# Side-chain requirements of a minibinder against DNA N-6-adenine-methyltransferase

A lone histidine supplied the only aromatic ring at the site studied on DNA N-6-adenine-methyltransferase. It lay on a helix between an acidic patch and a proline-containing loop. Every structure and effect described here was predicted, and none rests on a binding measurement.

Target sequence: MTENEQKDSWRTPPALFKPLRRKYRFRYDMAASDANHLLPRYFTAEHSALDADWSELKGWKWCNPPYSDPLPWVECAAHGRRTVMLLNQDTSTKWAKLARKTANLIILLDWRIRFIHAVTGEVGPSNNKCQQLIIFDEAPPIGSAQIEIMSEGELREYLNR

Starting minibinder sequence: MSEKEKAVEALEKMIAVVNKELRKSEKEYEETGDKEIKEIIKMLRKADRRLGIAKMIIANEKN

Computed backbone of the complex, before any changes:
């Protein structure tokens, strides 16, 4: 399955997305499609968020981008701020190093997310990797991002605070 | 003025010039519809983003 087919067919599980949306009150879905979007305001491959100035978008942004080339997405979030991004765990790539230098908090999820089919509601296949949430708050960090490892229960508790 | 402060100041000046050119290019694109100008706008937006990231990293670096 290509990255584009995954974006059209698979969405973040409600058990993960709903608590995040409640805490951050996301206004934009930065990497979506007409067939598969989590918010009324969204960008698509045809009208890409990569061509927009994220700093001029008011409110918080949700971003589960294609995983094949995360660097431009991380650059946009690092500059534009107020973003929660979901990516595979990684520490050594250019984008992972940039995220560590520019994000406020990186939450390493200790479980593998199974995405939900956007049309059927079917639970998708197991991921090869665990994911992480990368939080770019309004103000950049002093030094580097704080890094936390959380279970699903710990994340839910954190998001309810 | 420290080296960090000098670098941040230089980046601020570069960002100001890039944004001025970006506004000019956006106006020209609106008037002409020239797709080559649209590509220049994309390049200027990328430059603005990367200069801003560099400034932020340098300005917030621990001593």
């Amino acid at each position: 399955m290509t990255e584009n087919e995954q974006k059209d067919s698979w969405r973040t599980p409600p058990a993960l997305f709903k608590p995040l949306r409640r805490k951050y009150r996301f206004r934009y879905d930065m990497a979506a499609s007409d067939a598969n979007h989590l918010l009324p305001r969204y960008f698509t491959a045809e009208h890409s968020a990569l061509d927009a100035d994220w700093s001029e978008l008011k409110g918080w942004k949700w971003c589960n981008p294609p995983y094949s080339d995360p660097l431009p997405w991380v650059e946009c979030a690092a500059h534009g701020r107020r973003t929660v991004m979901l990516l595979n765990q990684d520490t050594s790539t250019k984008w992972a190093k940039l995220a560590r230098k520019t994000a406020n908090l990186i939450i390493l999820l200790d479980w593998r997310i199974r995405f939900i089919h956007a049309v059927t509601g079917e639970v998708g296949p197991s991921n090869n990797k665990c994911q992480q949430l990368i939080i770019f708050d309004e103000a950049p960090p002093i030094g580097s991002a704080q890094i936390e490892i959380m279970s699903e229960g710990e994340l839910r508790e954190y998001l309810n605070r | 003025m420290s080296e960090k402060e000098k670098a941040v100041e230089a980046l601020e000046k570069m960002i100001a010039v890039v944004n001025k050119e970006l506004r000019k290019s956006e106006k020209e694109y609106e008037e002409t519809g020239d797709k080559e100008i649209k590509e220049i706008i994309k390049m200027l937006r990328k430059a603005d983003r990367r200069l801003g990231i560099a400034k932020m990293i340098i300005a917030n670096e621990k001593n």

Each step made substitutions in the current lead, the best binder up to that point, and they were carried forward only if the variant came out ahead.

## The central helix

In the starting model, the binder's second helix set R49 against target E75, C76 and H79, and I53 against target E75, A78 and H79. Binder R50 formed a salt bridge with the same glutamate.

Step 1 changed K to E at position 42, D to N at position 48 and R to I at position 49, and was predicted to weaken binding greatly. No reliable complex emerged. Isoleucine lacks the reach and charge that R49 brought to target E75, and the new glutamate replaced a lysine near target D51, so either could have been responsible.

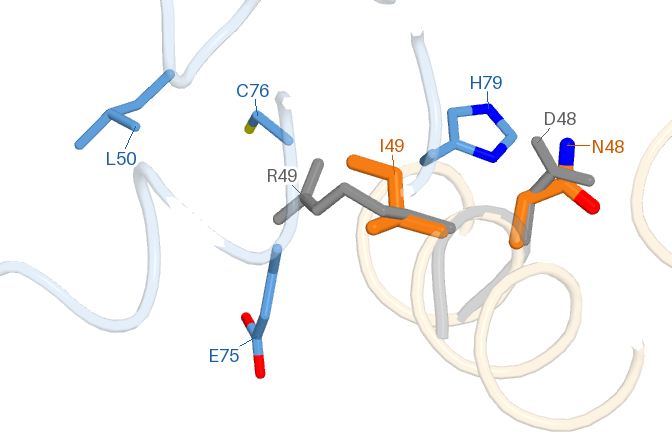
R to I at position 49 and D to N at position 48, with old side chains gray, new ones orange, and target L50, E75, C76 and H79 blue. These views use one predicted model apiece and draw its polar contacts as dashes; the text goes by what most predictions agree on, which may be fewer bonds.

Step 2, with K to R at position 42, R to N at position 49 and I to N at position 53, came out far behind in the prediction. The binder could not be placed with confidence. Two short amides probably covered the surface around target H79 less well than arginine and isoleucine had.

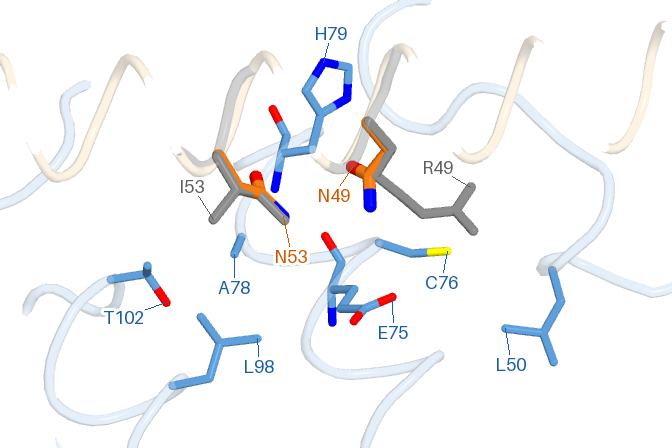
R to N at position 49 and I to N at position 53, overlaid on the earlier pose beside target E75, A78 and H79.

## The proline loop

Step 3 changed M to A at position 56, I to V at position 57 and K to E at position 62, leaving predicted binding about the same. Binder A56 kept target P140 but lost T102, V57 only grazed target K101 and T102, and E62 still met target G143. This end of the binder apparently tolerated lighter packing.

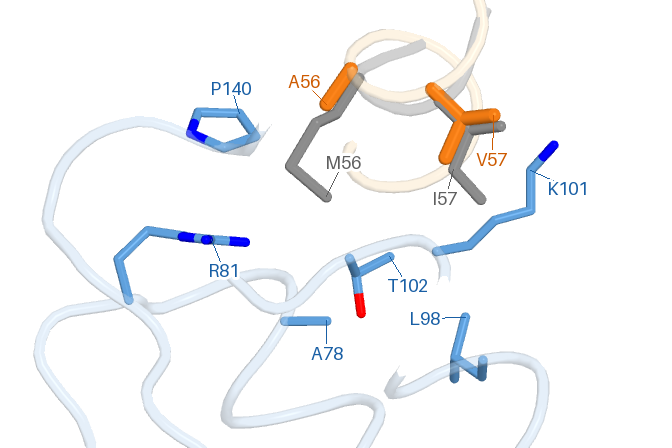
M to A at position 56 and I to V at position 57, near target K101, T102 and P140.

In step 4, L to F at position 22 and N to Y at position 60 were predicted to strengthen binding, and both were kept. The tyrosine preserved the backbone hydrogen bond to target G143 and added packing against P140, P141 and I142. Aromatic faces pair well with proline rings, making Y60 the likelier contributor, since position 22, on the binder's first helix, had no lasting target contact before or after.

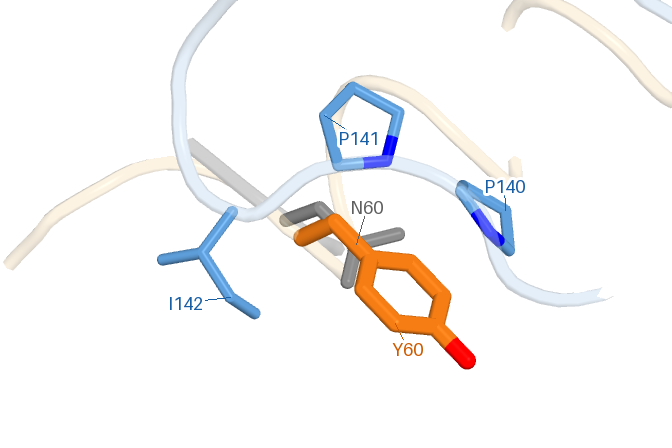
N to Y at position 60, beside target P140, P141 and I142.

Step 5 combined K to R at position 42, G to T at position 52 and Y to W at position 60, and fell far behind the new lead in the prediction. Binder R42 gained a salt bridge to target D51, T52 rested on target H79, and W60 retained the loop contacts except target P141. These mostly favorable contacts did not explain the loss.

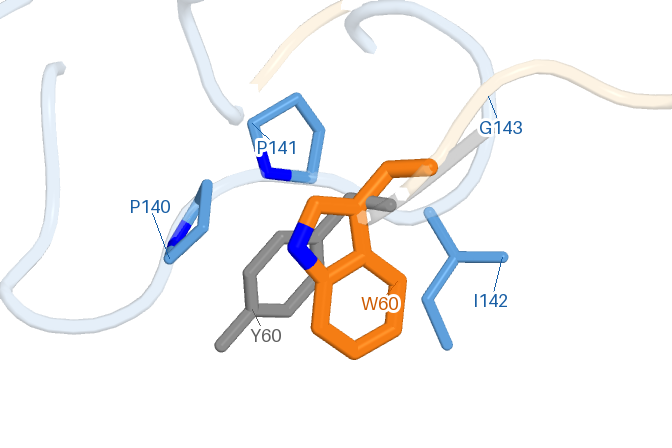
Y to W at position 60, with target P140, P141, I142 and G143.

Step 6 paired R to K at position 45 with Y to W at position 60, and predicted binding weakened sharply. Binder R45 had hydrogen-bonded to the backbone of target D51 and formed a salt bridge with D53, whereas K45 held no stable contact. The pose also changed, placing W60 against target Y28, R41, Y42 and F43. The larger ring may have suited the loop poorly, although it was never tested alone.

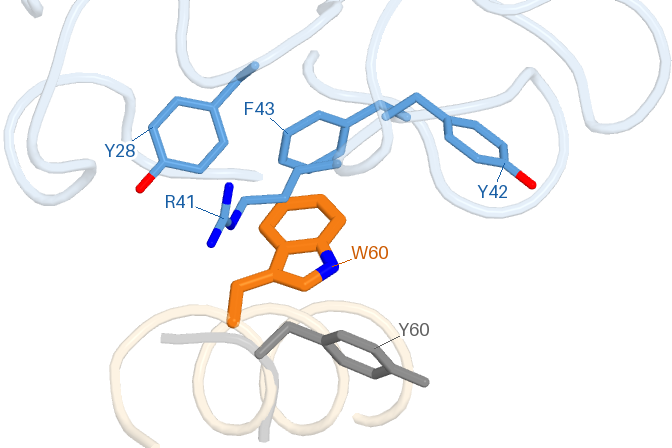
Y to W at position 60, with the old binder overlaid on the new pose near target Y28, R41, Y42 and F43.

## The acidic patch and the opposite flank

Step 7 changed R to M at position 45, D to T at position 48 and Y to A at position 60, and came out far behind in the prediction. Methionine lay against target D51 and A52 without the arginine's polar bonds, while threonine brushed target H79. Alanine scarcely reached the proline loop, so losing the ring was a plausible cost.

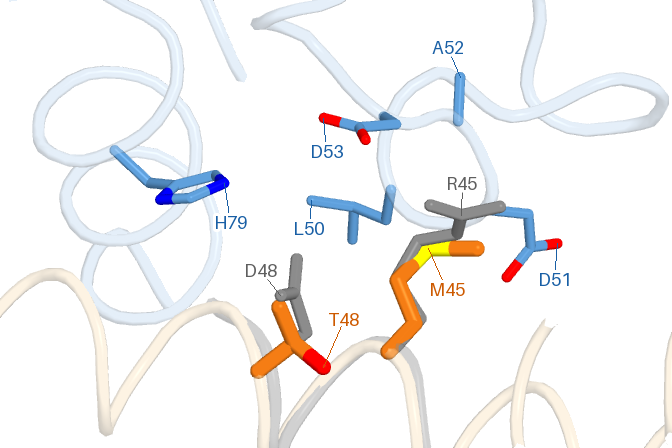
R to M at position 45 and D to T at position 48, near target D51, A52, D53 and H79.

Step 8 changed L to Y at position 11, R to A at position 45 and D to L at position 48; it came out ahead in the prediction and became the current lead. Leucine packed against target D53, where aspartate had brought two negative charges together. Binder A45 rested on target D51, and Y11 stayed off the interface. New salt bridges joined binder R23 to target E56 and binder K38 to target D51, although Y60 lost its backbone hydrogen bond. Relieved repulsion and the new ion pairs may have outweighed the lost bonds.

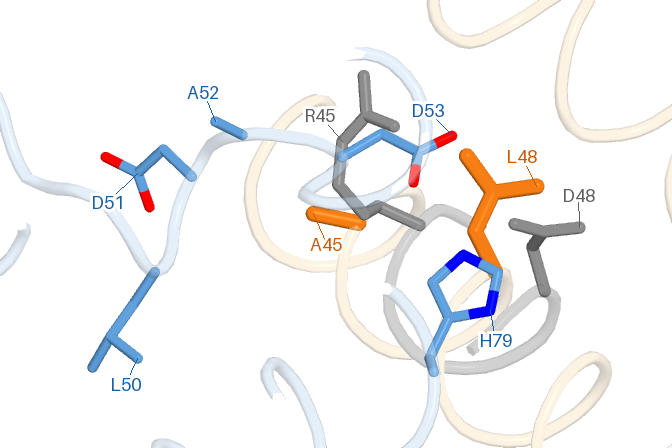
R to A at position 45 and D to L at position 48, near target D51, A52, D53 and H79.

In step 9, A to N at position 45 and Y to H at position 60 were predicted to weaken binding. Asparagine hydrogen-bonded to the backbone of target D51 and A52, but binder R49 lost its bond to the backbone of target L50. Histidine recovered the backbone bond to target G143 while giving up I142. The added hydrogen bonds evidently did not compensate.

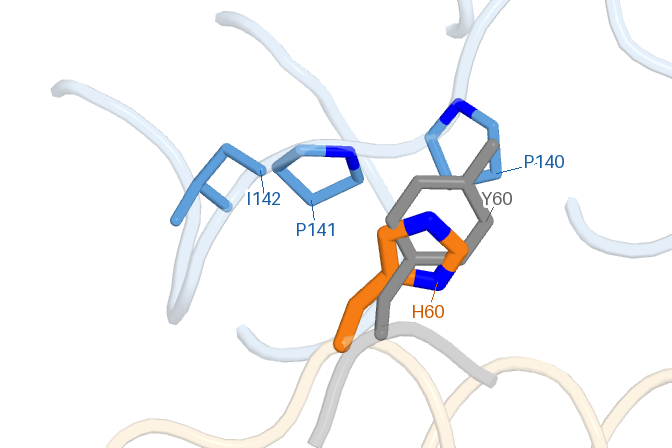
Y to H at position 60, beside target P140, P141 and I142.

Step 10 introduced K to F at position 42 and Y to L at position 60, with a large predicted weakening. Phenylalanine still touched target D51 but offered it no positive charge. Leucine only skimmed target P140 and P141, suggesting that hydrophobicity alone could not replace a flat ring.

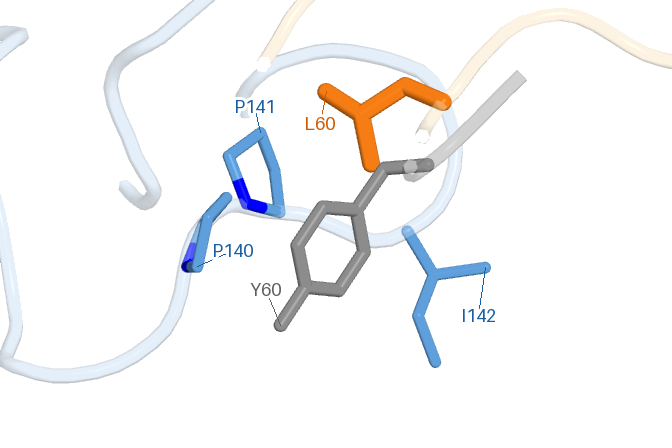
Y to L at position 60, beside target P140, P141 and I142.

## The core and its neighboring contacts

Step 11, R to N at position 23 with I to T at position 53, came out far behind in the prediction. The salt bridge to target E56 disappeared. Threonine kept target L98 and hydrogen-bonded to the backbone of E75, but surrendered the packing on A78 and H79, a surface that probably needed a larger nonpolar group.

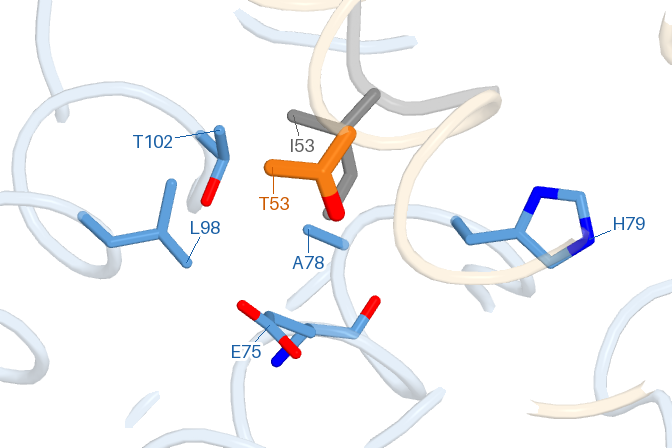
I to T at position 53, among target E75, A78, H79 and L98.

Step 12 changed R to N at position 49, M to D at position 56 and Y to G at position 60, and was predicted to weaken binding severely. No dependable pose was found. Side chains that had covered both the target's central helix and its proline loop were removed together, so the cost could not be apportioned.

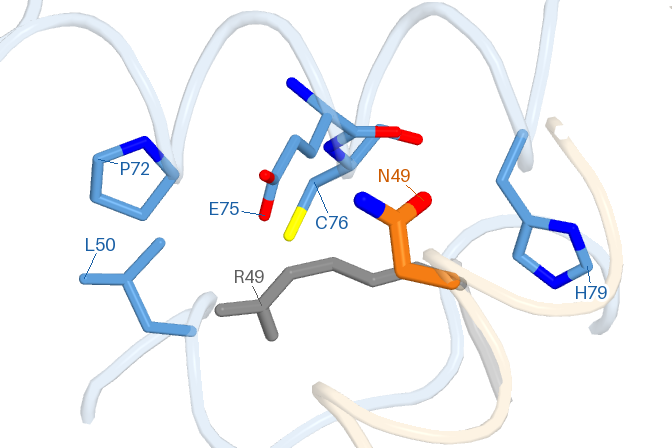
R to N at position 49, overlaid on the earlier pose near target L50, E75, C76 and H79.

In step 13, K to E at position 6, F to M at position 22 and A to R at position 45 came out behind in the prediction. Position 6 remained off the interface. Binder F22 had by now settled against target A52 and D53, a contact methionine did not keep. The restored arginine bonded to the backbone of target D51, but binder R49 lost its polar bonds to target L50 and E75. As in step 9, a larger polar residue at position 45 may have disturbed its neighbor one helical turn away.

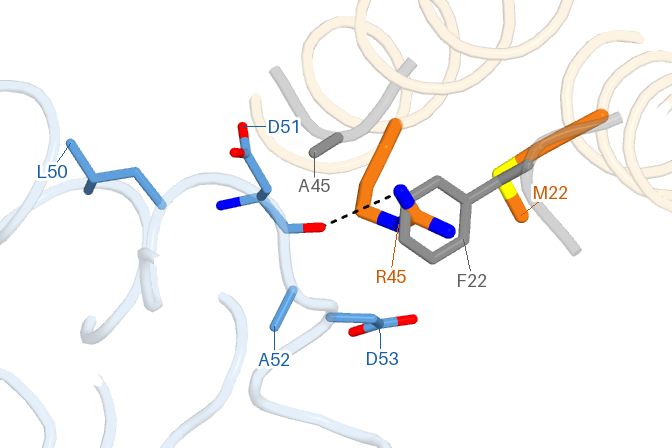
A to R at position 45 and F to M at position 22, near target L50, D51, A52 and D53.

Step 14 made three substitutions, F to R at position 22, A to Y at position 45 and M to D at position 56, and predicted binding weakened greatly. Binder R22 took over target E56 from R23, Y45 lay on target D53, and binder K38 lost its salt bridge. The aspartate still met target P140, where a charge was probably a poor replacement for methionine.

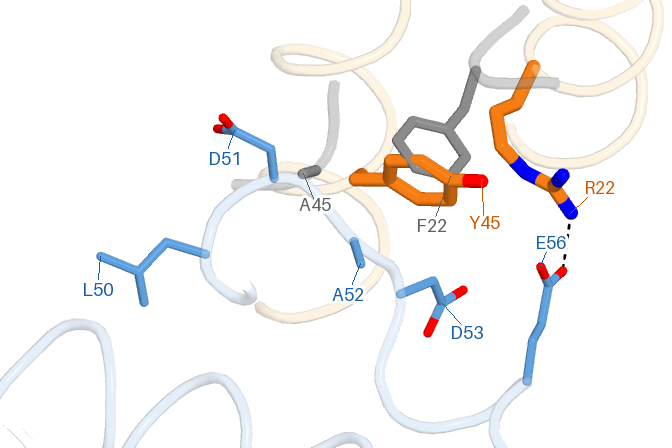
A to Y at position 45 and F to R at position 22, near target D51, D53 and E56.

Step 15 changed L to P at position 48, M to I at position 56 and Y to I at position 60, and fell far behind in the prediction. The complex could not be modelled reliably. Proline lacks a backbone amide hydrogen and may have disrupted the binder's second helix, in addition to any cost of removing the ring.

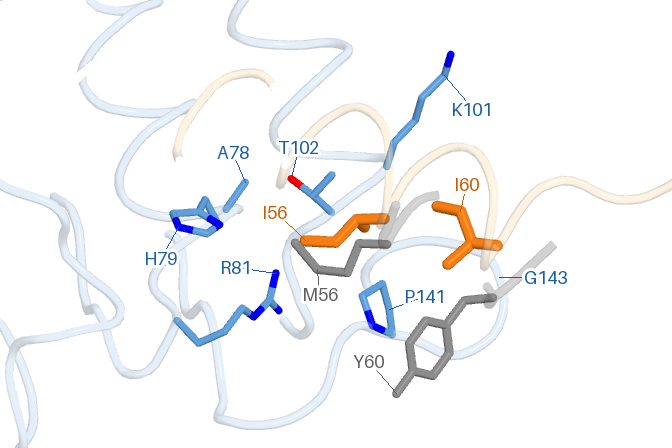
M to I at position 56 and Y to I at position 60, near target K101, T102, P141 and G143.

In step 16, L to P at position 48 and R to M at position 50 were predicted to weaken binding greatly. Placement was again uncertain. Proline was the common suspect, but methionine also could not form the arginine's salt bridge with target E75.

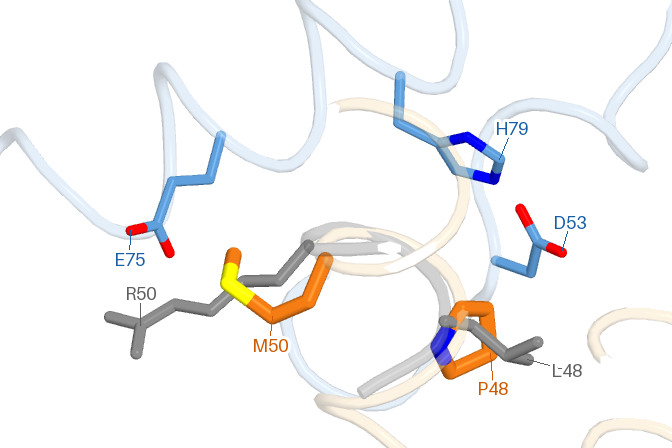
L to P at position 48 and R to M at position 50, near target D53, E75 and H79.

## The charged rim

Step 17 combined R to K at position 23, I to V at position 41 and Y to H at position 60, and came out roughly level in the prediction. Lysine maintained the salt bridge to target E56, and valine, like isoleucine, only brushed target D51. Histidine kept target P140 without I142. Its apparent tolerance here suggested that the asparagine had been the greater liability in step 9.

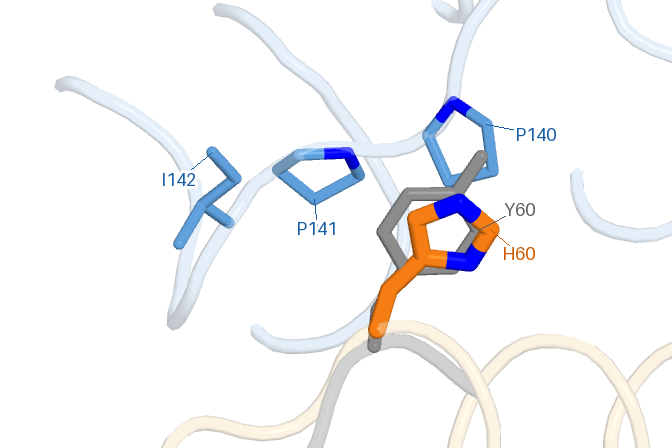
Y to H at position 60, with target P140, P141 and I142.

Step 18 paired R to K at position 23 with L to D at position 48, and was predicted to weaken binding. Packing on target D53 vanished, K23 held no stable contact, and binder K38, K42 and A45 all released target D51. Since lysine had been tolerated in step 17, repulsion between the aspartate and the acidic patch was the likelier cause.

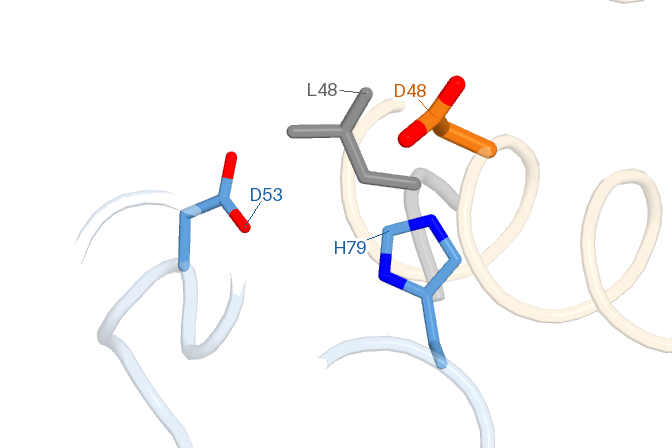
L to D at position 48, near target D53 and H79.

Step 19 paired R to K at position 23 with E to Q at position 39, and came out ahead in the prediction, so both were kept. The salt bridge to target E56 persisted, and binder K42 gained one with target D51. Position 39 had no lasting target contact in either form, but removing its charge may have freed the nearby lysine to engage the patch. Neither substitution was tested alone.

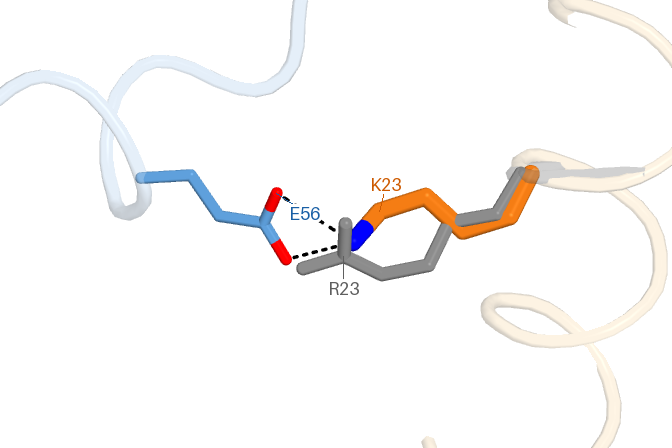
R to K at position 23, beside target E56.

## The interface as a whole

The design from step 19 was the best overall. It came out far ahead of the starting binder in the prediction, with a confidently modelled interface.

Final sequence: MSEKEKAVEAYEKMIAVVNKEFKKSEKEYEETGDKEIKQIIKMLAKALRRLGIAKMIIAYEKN

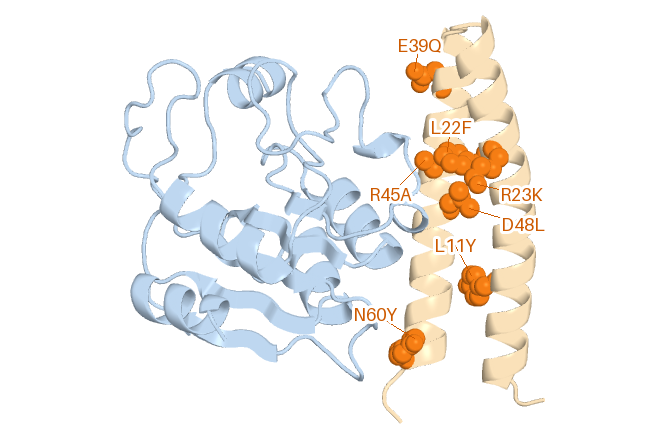
The whole final complex, with the target pale blue, the binder pale orange and side chains that differ from the start as orange spheres.

The predictions favored a core of arginines at binder positions 49 and 50, paired with target E75, and a nonpolar isoleucine at position 53 against target A78, H79 and L98. At the proline loop they favored a ring at position 60, with tyrosine retained and histidine tolerated once. Binder M56 and I57 added packing but could be trimmed to smaller nonpolar residues. Facing the acidic patch, the preferred binder had lysines at positions 23, 38 and 42, phenylalanine at 22, a neutral residue at 39, alanine at 45 and leucine at 48.

The predictions argued against aspartate or proline at position 48, aspartate at 56, short polar residues at 49 and 53, and tryptophan or aliphatic replacements for the tyrosine at 60. Because substitutions always came in groups, each of these preferences remained an inference.